The target is pyroglutamyl-peptidase I from the Terrabacteria group.

Target sequence: MMKLLLTAFEAFNGRPTNIAQLAVSYVTLNNSQIEVNKKYLPVALFSSFQYINSYIEKEKPDVIILCGEAIDRKKISLEIKAKNFINKKIDYKDEVNLNQKLIIEKGPQTIYSIFPSIEALSHLFTHFIQAEISLDAGEYICNALYYQVMYYHPQIPCIFVHFPSPTSSLSIDQMSKALEIIIQSL

Starting minibinder sequence: MSLRERAAEEADEARRELRRRYGGDYTLIEVEADEYPDPDDDDTNFVAFMIFESPDGEKVYVVADDGDLQIFEDEQDALIEFAEIMRRYRLRRR

A model of the two together, with the target as the first chain:
Amino acid sequence: MMKLLLTAFEAFNGRPTNIAQLAVSYVTLNNSQIEVNKKYLPVALFSSFQYINSYIEKEKPDVIILCGEAIDRKKISLEIKAKNFINKKIDYKDEVNLNQKLIIEKGPQTIYSIFPSIEALSHLFTHFIQAEISLDAGEYICNALYYQVMYYHPQIPCIFVHFPSPTSSLSIDQMSKALEIIIQSL
Amino acid sequence: MSLRERAAEEADEARRELRRRYGGDYTLIEVEADEYPDPDDDDTNFVAFMIFESPDGEKVYVVADDGDLQIFEDEQDALIEFAEIMRRYRLRRR
Repeated sequence: MMKLLLTAFEAFNGRPTNIAQLAVSYVTLNNSQIEVNKKYLPVALFSSFQYINSYIEKEKPDVIILCGEAIDRKKISLEIKAKNFINKKIDYKDEVNLNQKLIIEKGPQTIYSIFPSIEALSHLFTHFIQAEISLDAGEYICNALYYQVMYYHPQIPCIFVHFPSPTSSLSIDQMSKALEIIIQSL
Repeated sequence: MSLRERAAEEADEARRELRRRYGGDYTLIEVEADEYPDPDDDDTNFVAFMIFESPDGEKVYVVADDGDLQIFEDEQDALIEFAEIMRRYRLRRR
């Protein structure tokens, strides 16, 4: 039994839903070999990590998939790195006195994922779902969570998946299917 | 030598290789790089993804893996190769 932690950020800024939250919520698997544990995270710079870290340490998932929305993109992005950087102009909850641009003081500048992203990408293409590799998880909450998870749990394969705004050629249902394809290819 | 200095040296080597193969003076636009200890000696393995622009303004992508250069016309093909190389090095450090 493989234990998967699958997360999405919650709706933000008064909006009723988040694209990634919807895509994750629709994931259903009939696979007795994989236990999927869903967590929905507050949109907060450090509290999102604090929220799931106790779960990670207690339940010790074998693999982690973090999801967020990136409304300005056209394809599903498999993020292969996180950077140790906070853009101070994107100030939100729990940022009180950020005198530095680092997520982890004295941490590495970048962390690259050990998740088998190329295998995942190949399976998505086989199912005619357009996706791509990205080097840029942003400079905000998504990147910060990704960096922190990989920094504190470097032995657990972890990928961040960014979902674009839905279109006629890439619906939320297809985004949920993309997640199911990624999960079943593990 | 710092990672920045090594990246600059590898970019110069890639630029020379591009000139040798295609002619013209290519301009470095962007570099993504890291170093990994070699398990078999005291040296390090340098890995990079680099974006160059031709004199005609067209982009070319170069992946460096410990001195081996691969040249791509498509960004995603280069990123796929870079991602797999970085993953393999990261797994060696476990």

All structures and binding effects described here were computed, so they are predictions rather than experimental measurements.

## Mutant 1: positions 32 and 79

Binding with Glu32 to Val and Leu79 to Phe was predicted to worsen sharply relative to the starting design, the initial parent. In that parent, Glu32, on the binder's first strand, formed a salt bridge with target Lys81, hydrogen-bonded to target Tyr112 and touched target Leu135. Leu79, on the binder's second helix, lay against target Ile133 and Leu135.

The mutant could not be placed reliably on the target, so there were no new contacts to inspect. Valine cannot make glutamate's polar bonds, and phenylalanine may have fitted poorly in leucine's space, but neither could be blamed alone.

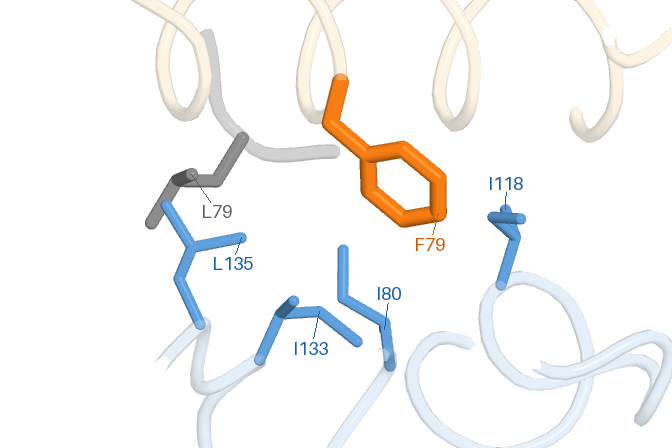
Leu79 to Phe near target Ile80, Ile118, Ile133 and Leu135, with the old side chain in gray, the new one in orange and target residues in blue. The close-ups each come from a single predicted structure, whose polar contacts are dashed; only those that persist from model to model count as bonds in the text.

## Mutant 2: positions 80 and 91

The model suggested that Ile80 to Glu with Leu91 to Met hindered recognition of the target. Both sat on the second helix. The binder's Ile80 had rested against target Ile118 and Leu121, whereas glutamate kept only Ile118. Met91 touched target Ile114 just as leucine had. Binder Arg87 also lost its hydrogen bonds to the backbone of target Ile114 and Phe115. A charge beside hydrophobic side chains is costly because it must shed water without gaining a partner, which may explain the decline.

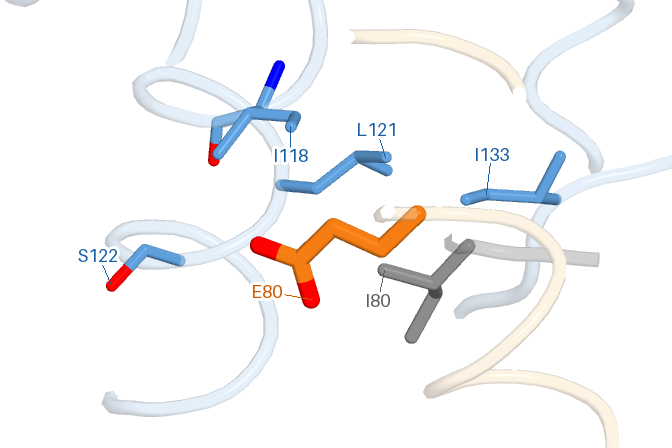
Binder Ile80 to Glu beside target Ile118, Leu121, Ser122 and Ile133.

## Mutant 3: positions 79, 83 and 84

Predicted engagement of the target fell steeply with Leu79 to Gly, Ala83 to Pro and Glu84 to Leu, all on the second helix. In the parent, Ala83 touched target Ile80 and Glu84 grazed target Ile118. The model found no dependable bound arrangement for the mutant. Glycine removed the side chain that had met target Ile133 and Leu135, and proline lacks the backbone NH that a helix needs for hydrogen bonding. Together they may have disrupted the main binding helix.

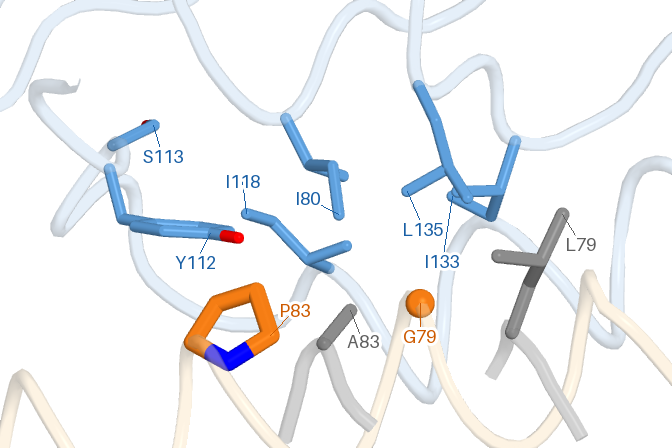
Ala83 to Pro and Leu79 to Gly near target Ile80, Tyr112, Ser113, Ile118, Ile133 and Leu135.

## Mutant 4: positions 32 and 83

With Glu32 to Val and Ala83 to Val in place, the binder underperformed the parent in the prediction. Val32 still touched target Tyr112, but the hydrogen bond, the salt bridge to target Lys81 and the contact with target Leu135 were gone. Val83 met target Ile80, as alanine had. Binder Phe82 traded target Leu135 for target Ile80, and binder Arg87 lost its bond to the target's Phe115 backbone. The cost could have come from position 32 or from valine's branched side chain, which suits a helix less well than alanine.

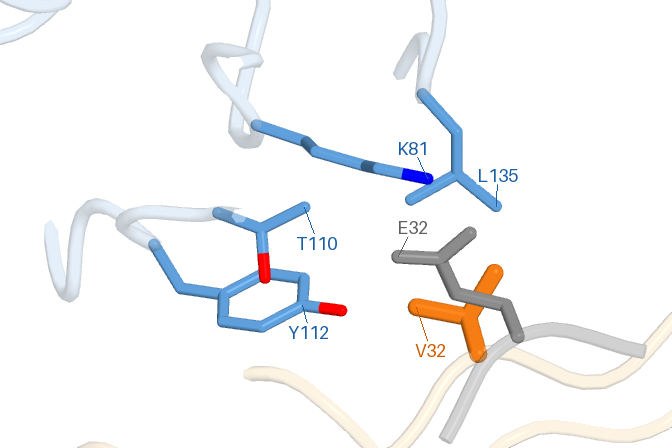
Glu32 to Val beside target Lys81, Thr110, Tyr112 and Leu135.

## Mutant 5: positions 80 and 86

Given Ile80 to Gly and Met86 to Ile, the mutant was expected to surpass the parent in binding the target. It became the new parent, carrying both mutations forward.

The contacts did not readily explain the gain. Gly80 gave up isoleucine's packing and only brushed target Glu119 and Ile133, while Ile86, further along the helix, lay against target Tyr112 as methionine had. Binder Phe82 lost target Leu135, binder Arg87 lost its bond to target Phe115, and binder Glu81 came near the like-charged target Glu119. Perhaps removing a side chain let the helix settle more comfortably, although Ile86 could equally have contributed.

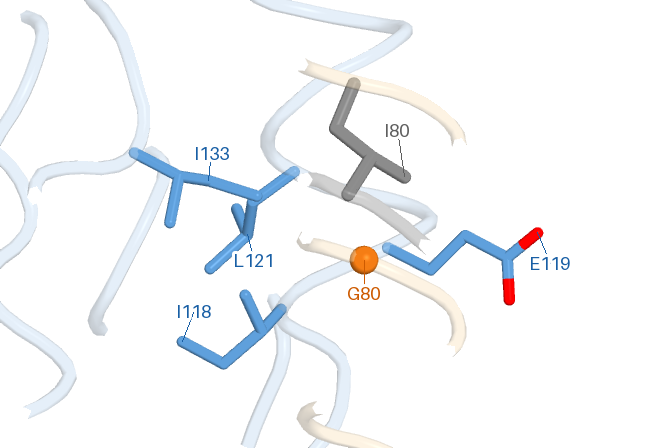
Binder Ile80 to Gly near target Ile118, Glu119, Leu121 and Ile133.

## Mutant 6: positions 32 and 86

Computed binding worsened with Glu32 to Asn and Ile86 to Met. The shorter, neutral Asn32 hydrogen-bonded to target Lys81 and touched target Leu135, but lost the salt bridge and the contact with target Tyr112. The restored Met86 still lay against that tyrosine. The result was compatible with a preference for isoleucine at 86, but the paired mutation left this unproven.

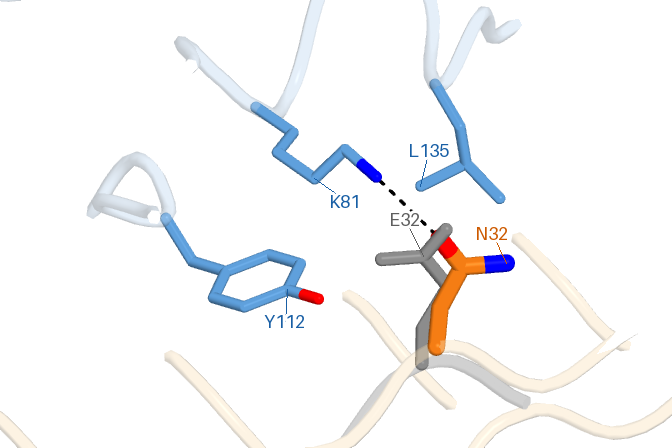
Glu32 to Asn beside target Lys81, Tyr112 and Leu135.

## Mutant 7: positions 55, 77 and 81

The model suggested that Pro55 to Ala, Asp77 to Leu and Glu81 to Arg together enhanced recognition of the target. This mutant became the parent, and all three mutations were kept.

Position 55, in a binder loop, made no lasting contact with either side chain. On the second helix, Leu77 exchanged aspartate's hydrogen bond to target His123 for packing against target Ser122 and His123. Arg81 replaced a likely repulsion from target Glu119 with a salt bridge, and binder Glu84 now touched Glu119 too. Charge complementarity and added packing against this target helix were plausible causes, though their shares could not be separated.

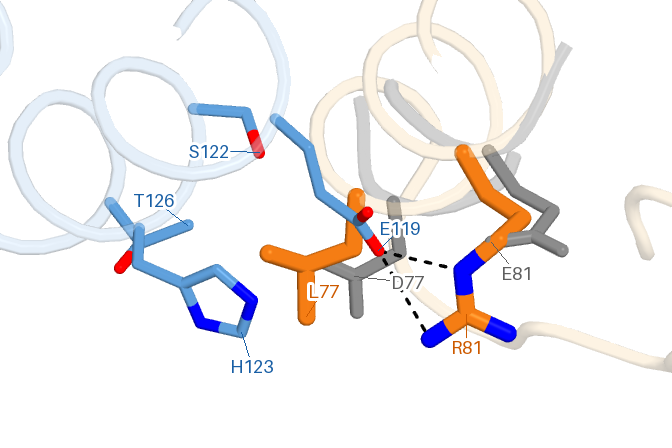
Asp77 to Leu and Glu81 to Arg facing target Glu119, Ser122, His123 and Thr126.

## Mutant 8: positions 6, 32 and 75

Predicted engagement of the target persisted essentially unchanged with Arg6 to Lys, Glu32 to Ala and Glu75 to Lys, so the parent stayed. Positions 6 and 75, on the first and second helices, had no persistent target contacts before or after. Ala32 lost the bonds to target Lys81 and Tyr112, leaving only faint contact with target Tyr112 and Leu135. Glutamate's bonds therefore seemed dispensable, perhaps because water competes well for exposed polar groups.

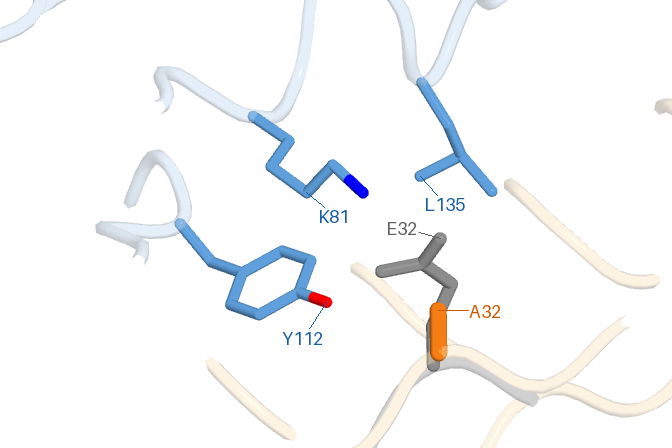
Glu32 to Ala near target Lys81, Tyr112 and Leu135.

## Mutant 9: positions 74, 80 and 81

With Asp74 to Gln, Gly80 to Asn and Arg81 to Lys in place, the binder was predicted to underperform the parent by a wide margin. Gln74, in a loop, lost aspartate's glancing contact with target Thr126. Asn80 skimmed target Ile118 and Ile133 but, unlike glycine, not Glu119 or Ser122. The binder's Lys81 kept the positive charge yet failed to hold target Glu119.

Binder Leu77 also came away from target Ser122 and His123, and binder Ala83 from target Ile118, its partner in this parent. Such widespread losses suggested that the helices had parted, possibly because asparagine needed more room or lysine had less reach than arginine.

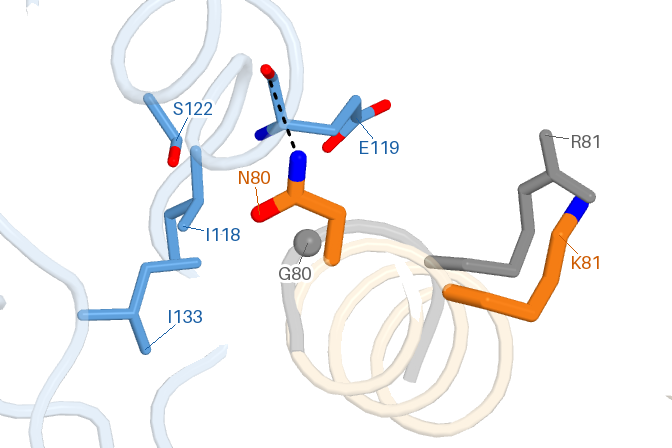
Binder Gly80 to Asn and Arg81 to Lys near target Ile118, Glu119, Ser122 and Ile133.

## Mutant 10: positions 32 and 83

Given Glu32 to Gly and Ala83 to Val, the mutant was expected to fall short of the parent in binding. Gly32 retained only a trace of contact with target Tyr112. Val83 kept target Ile118 and added target Ile80, so more contact did not guarantee a better prediction. Since alanine at 32 had been tolerated, the lost polar bonds were an unlikely explanation on their own. Glycine may have loosened the strand, or Val83, shared with mutant 4, may have been too bulky.

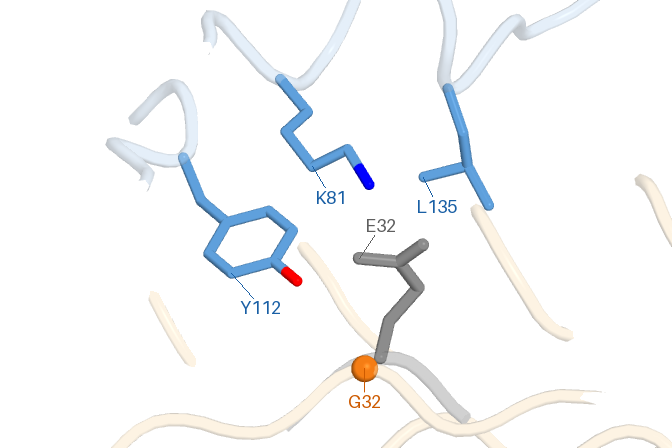
Glu32 to Gly near target Lys81, Tyr112 and Leu135.

## Mutant 11: positions 34, 77 and 81

Modelled binding worsened with Asp34 to Ile, Leu77 to Trp and Arg81 to Ile. Ile34, on the first strand, touched target Tyr112 as aspartate had. Trp77 kept target Ser122 and His123 and added a hydrogen bond to the histidine, while binder Arg94 gained packing and a backbone hydrogen bond at target Gln155. However, Ile81 could only touch target Glu119, with no salt bridge, and binder Glu84 lost that contact. The missing charge pair may have outweighed the additions.

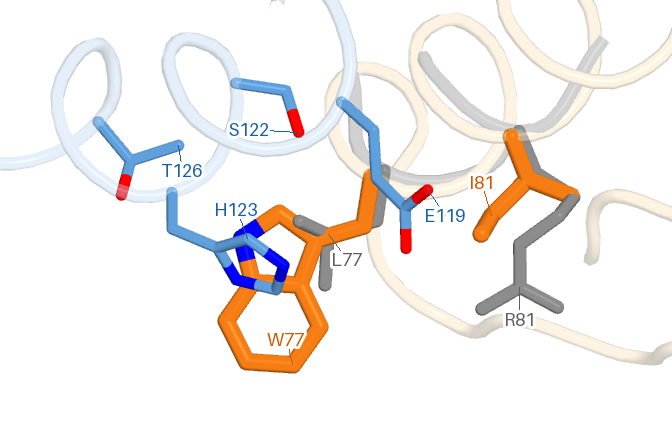
Leu77 to Trp and Arg81 to Ile facing target Glu119, Ser122, His123 and Thr126.

## Mutant 12: positions 14 and 32

The model suggested that Ala14 to Gly with Glu32 to Ala did not appreciably affect recognition of the target, and the parent was retained. Position 14, on the first helix, stayed out of regular contact. Ala32 again gave up glutamate's bonds and only grazed target Tyr112 and Leu135. Seeing this with a different companion mutation strengthened the inference that the salt bridge to target Lys81 was optional.

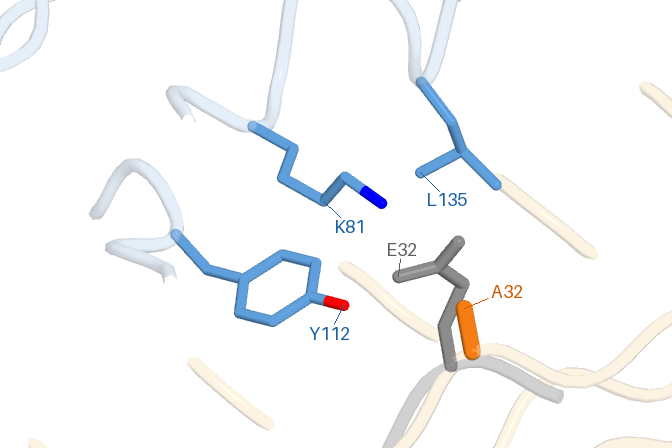
Glu32 to Ala beside target Lys81, Tyr112 and Leu135.

## Mutant 13: positions 76 and 79

Engagement of the target was predicted to wane with Gln76 to Arg and Leu79 to Met. Gln76, on the second helix, had lain against target Glu132 and Ile133 and hydrogen-bonded to the Ile133 backbone. The longer arginine kept Glu132 but left Ile133, touching target Phe125 and bonding to its backbone instead. Met79 preserved leucine's contacts and added target Ser134. Binder Ala83 gained target Ile80, while binder Arg90 lost its bond to the target's Pro154 backbone. Glutamine may have anchored the helix better on the target strand, or flexible methionine may have fitted less snugly.

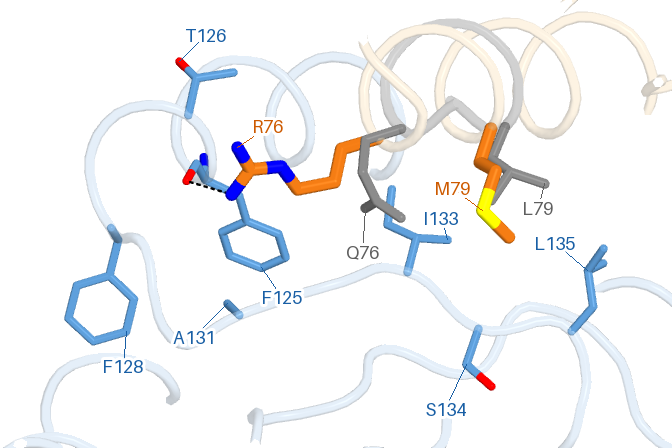
Gln76 to Arg and Leu79 to Met near target Phe125, Thr126, Phe128, Ala131, Ile133, Ser134 and Leu135.

## Mutant 14: positions 83 and 87

With Ala83 to Ser and Arg87 to Asn in place, the binder roughly matched the parent in predicted binding and did not replace it. Ser83, still small, kept the contact with target Ile118. Arg87 had touched target Ile114 and Pro116 and bonded to the Ile114 backbone. Asn87 lost Pro116 but still touched Ile114, and bonded to the backbone of target Phe115. This target loop apparently accepted a neutral hydrogen-bonding partner in place of a positive one.

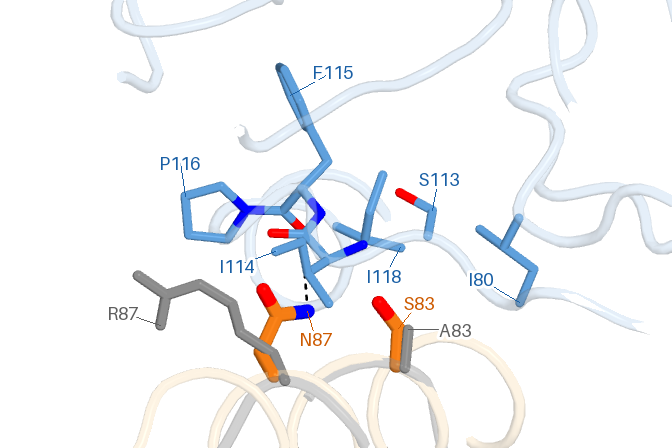
Arg87 to Asn and Ala83 to Ser near target Ile80, Ser113, Ile114, Phe115, Pro116 and Ile118.

## Mutant 15: positions 32, 80 and 87

Given Glu32 to Asn, Gly80 to Val and Arg87 to Asp, the mutant was expected to bind less well than the parent. Asn32 hydrogen-bonded to target Lys81 and Tyr112, without a salt bridge. Asp87 touched target Ile114 and Phe115 and bonded to the latter's backbone. Val80 pressed against target Ile133, while binder Phe82 gained target Ile80.

Binder Leu77 lost target Ser122 and His123, and binder Arg81 no longer lay against target Glu119. This echoed mutant 9, suggesting that a side chain at 80 held the helices apart, though the other mutations could also have mattered.

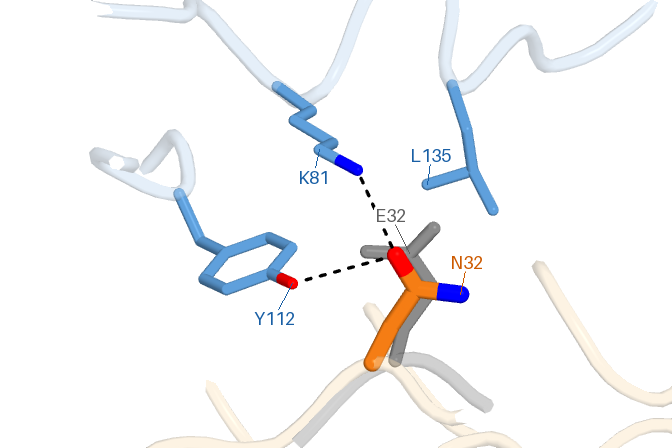
Glu32 to Asn near target Lys81, Tyr112 and Leu135.

## The resulting design

Mutant 7 was the best design overall, with a confidently modelled interface and better predicted binding than the start. It carried Pro55 to Ala, Asp77 to Leu, Ile80 to Gly, Glu81 to Arg and Met86 to Ile.

Final sequence: MSLRERAAEEADEARRELRRRYGGDYTLIEVEADEYPDPDDDDTNFVAFMIFESADGEKVYVVADDGDLQIFEDEQLALGRFAEIIRRYRLRRR

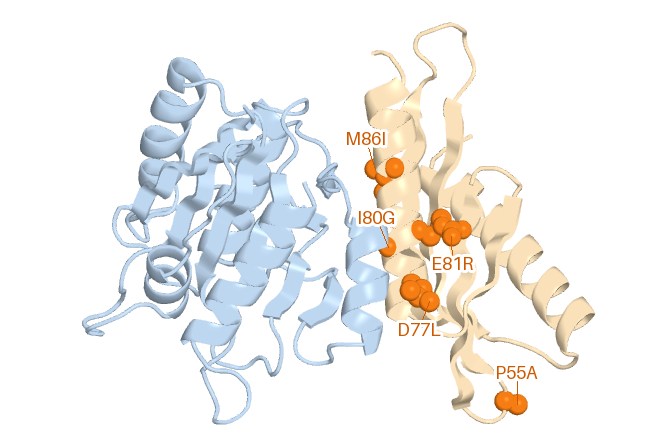
The final complex, with the target in pale blue, the binder in pale orange and side chains that differ from the start as orange spheres.

## What this target wants

The binder's second helix carried most of the interface, and every preference was inferred from combined mutations. Facing the target helix, the predictions favored leucine at binder position 77 against Ser122 and His123, glycine at 80, and arginine at 81 to pair with Glu119. They also favored Gln76 bonded to the target's Ile133 backbone, Leu79 against target Ile133 and Leu135, and a small alanine or serine at 83 beside target Ile118.

Target Tyr112 was met by hydrophobic Phe82 and Ile86 and by the binder strand bearing Glu32 and Asp34, while binder Phe49 touched target Leu135. Alanine served about as well as glutamate at 32. Arginine or asparagine at 87 supplied a hydrogen bond to the target's Ile114–Phe115 backbone, and Arg90 bonded to the backbone of target Tyr112 and Pro154.

The predictions argued against larger side chains at binder positions 80 and 83, proline within the binding helix, and replacing Leu79 or Arg81. Valine, asparagine and glycine at 32 appeared only in mutants predicted to bind less well. Overall, a close fit between the helices with a complementary charge at target Glu119 seemed to be favored over simply adding contacts.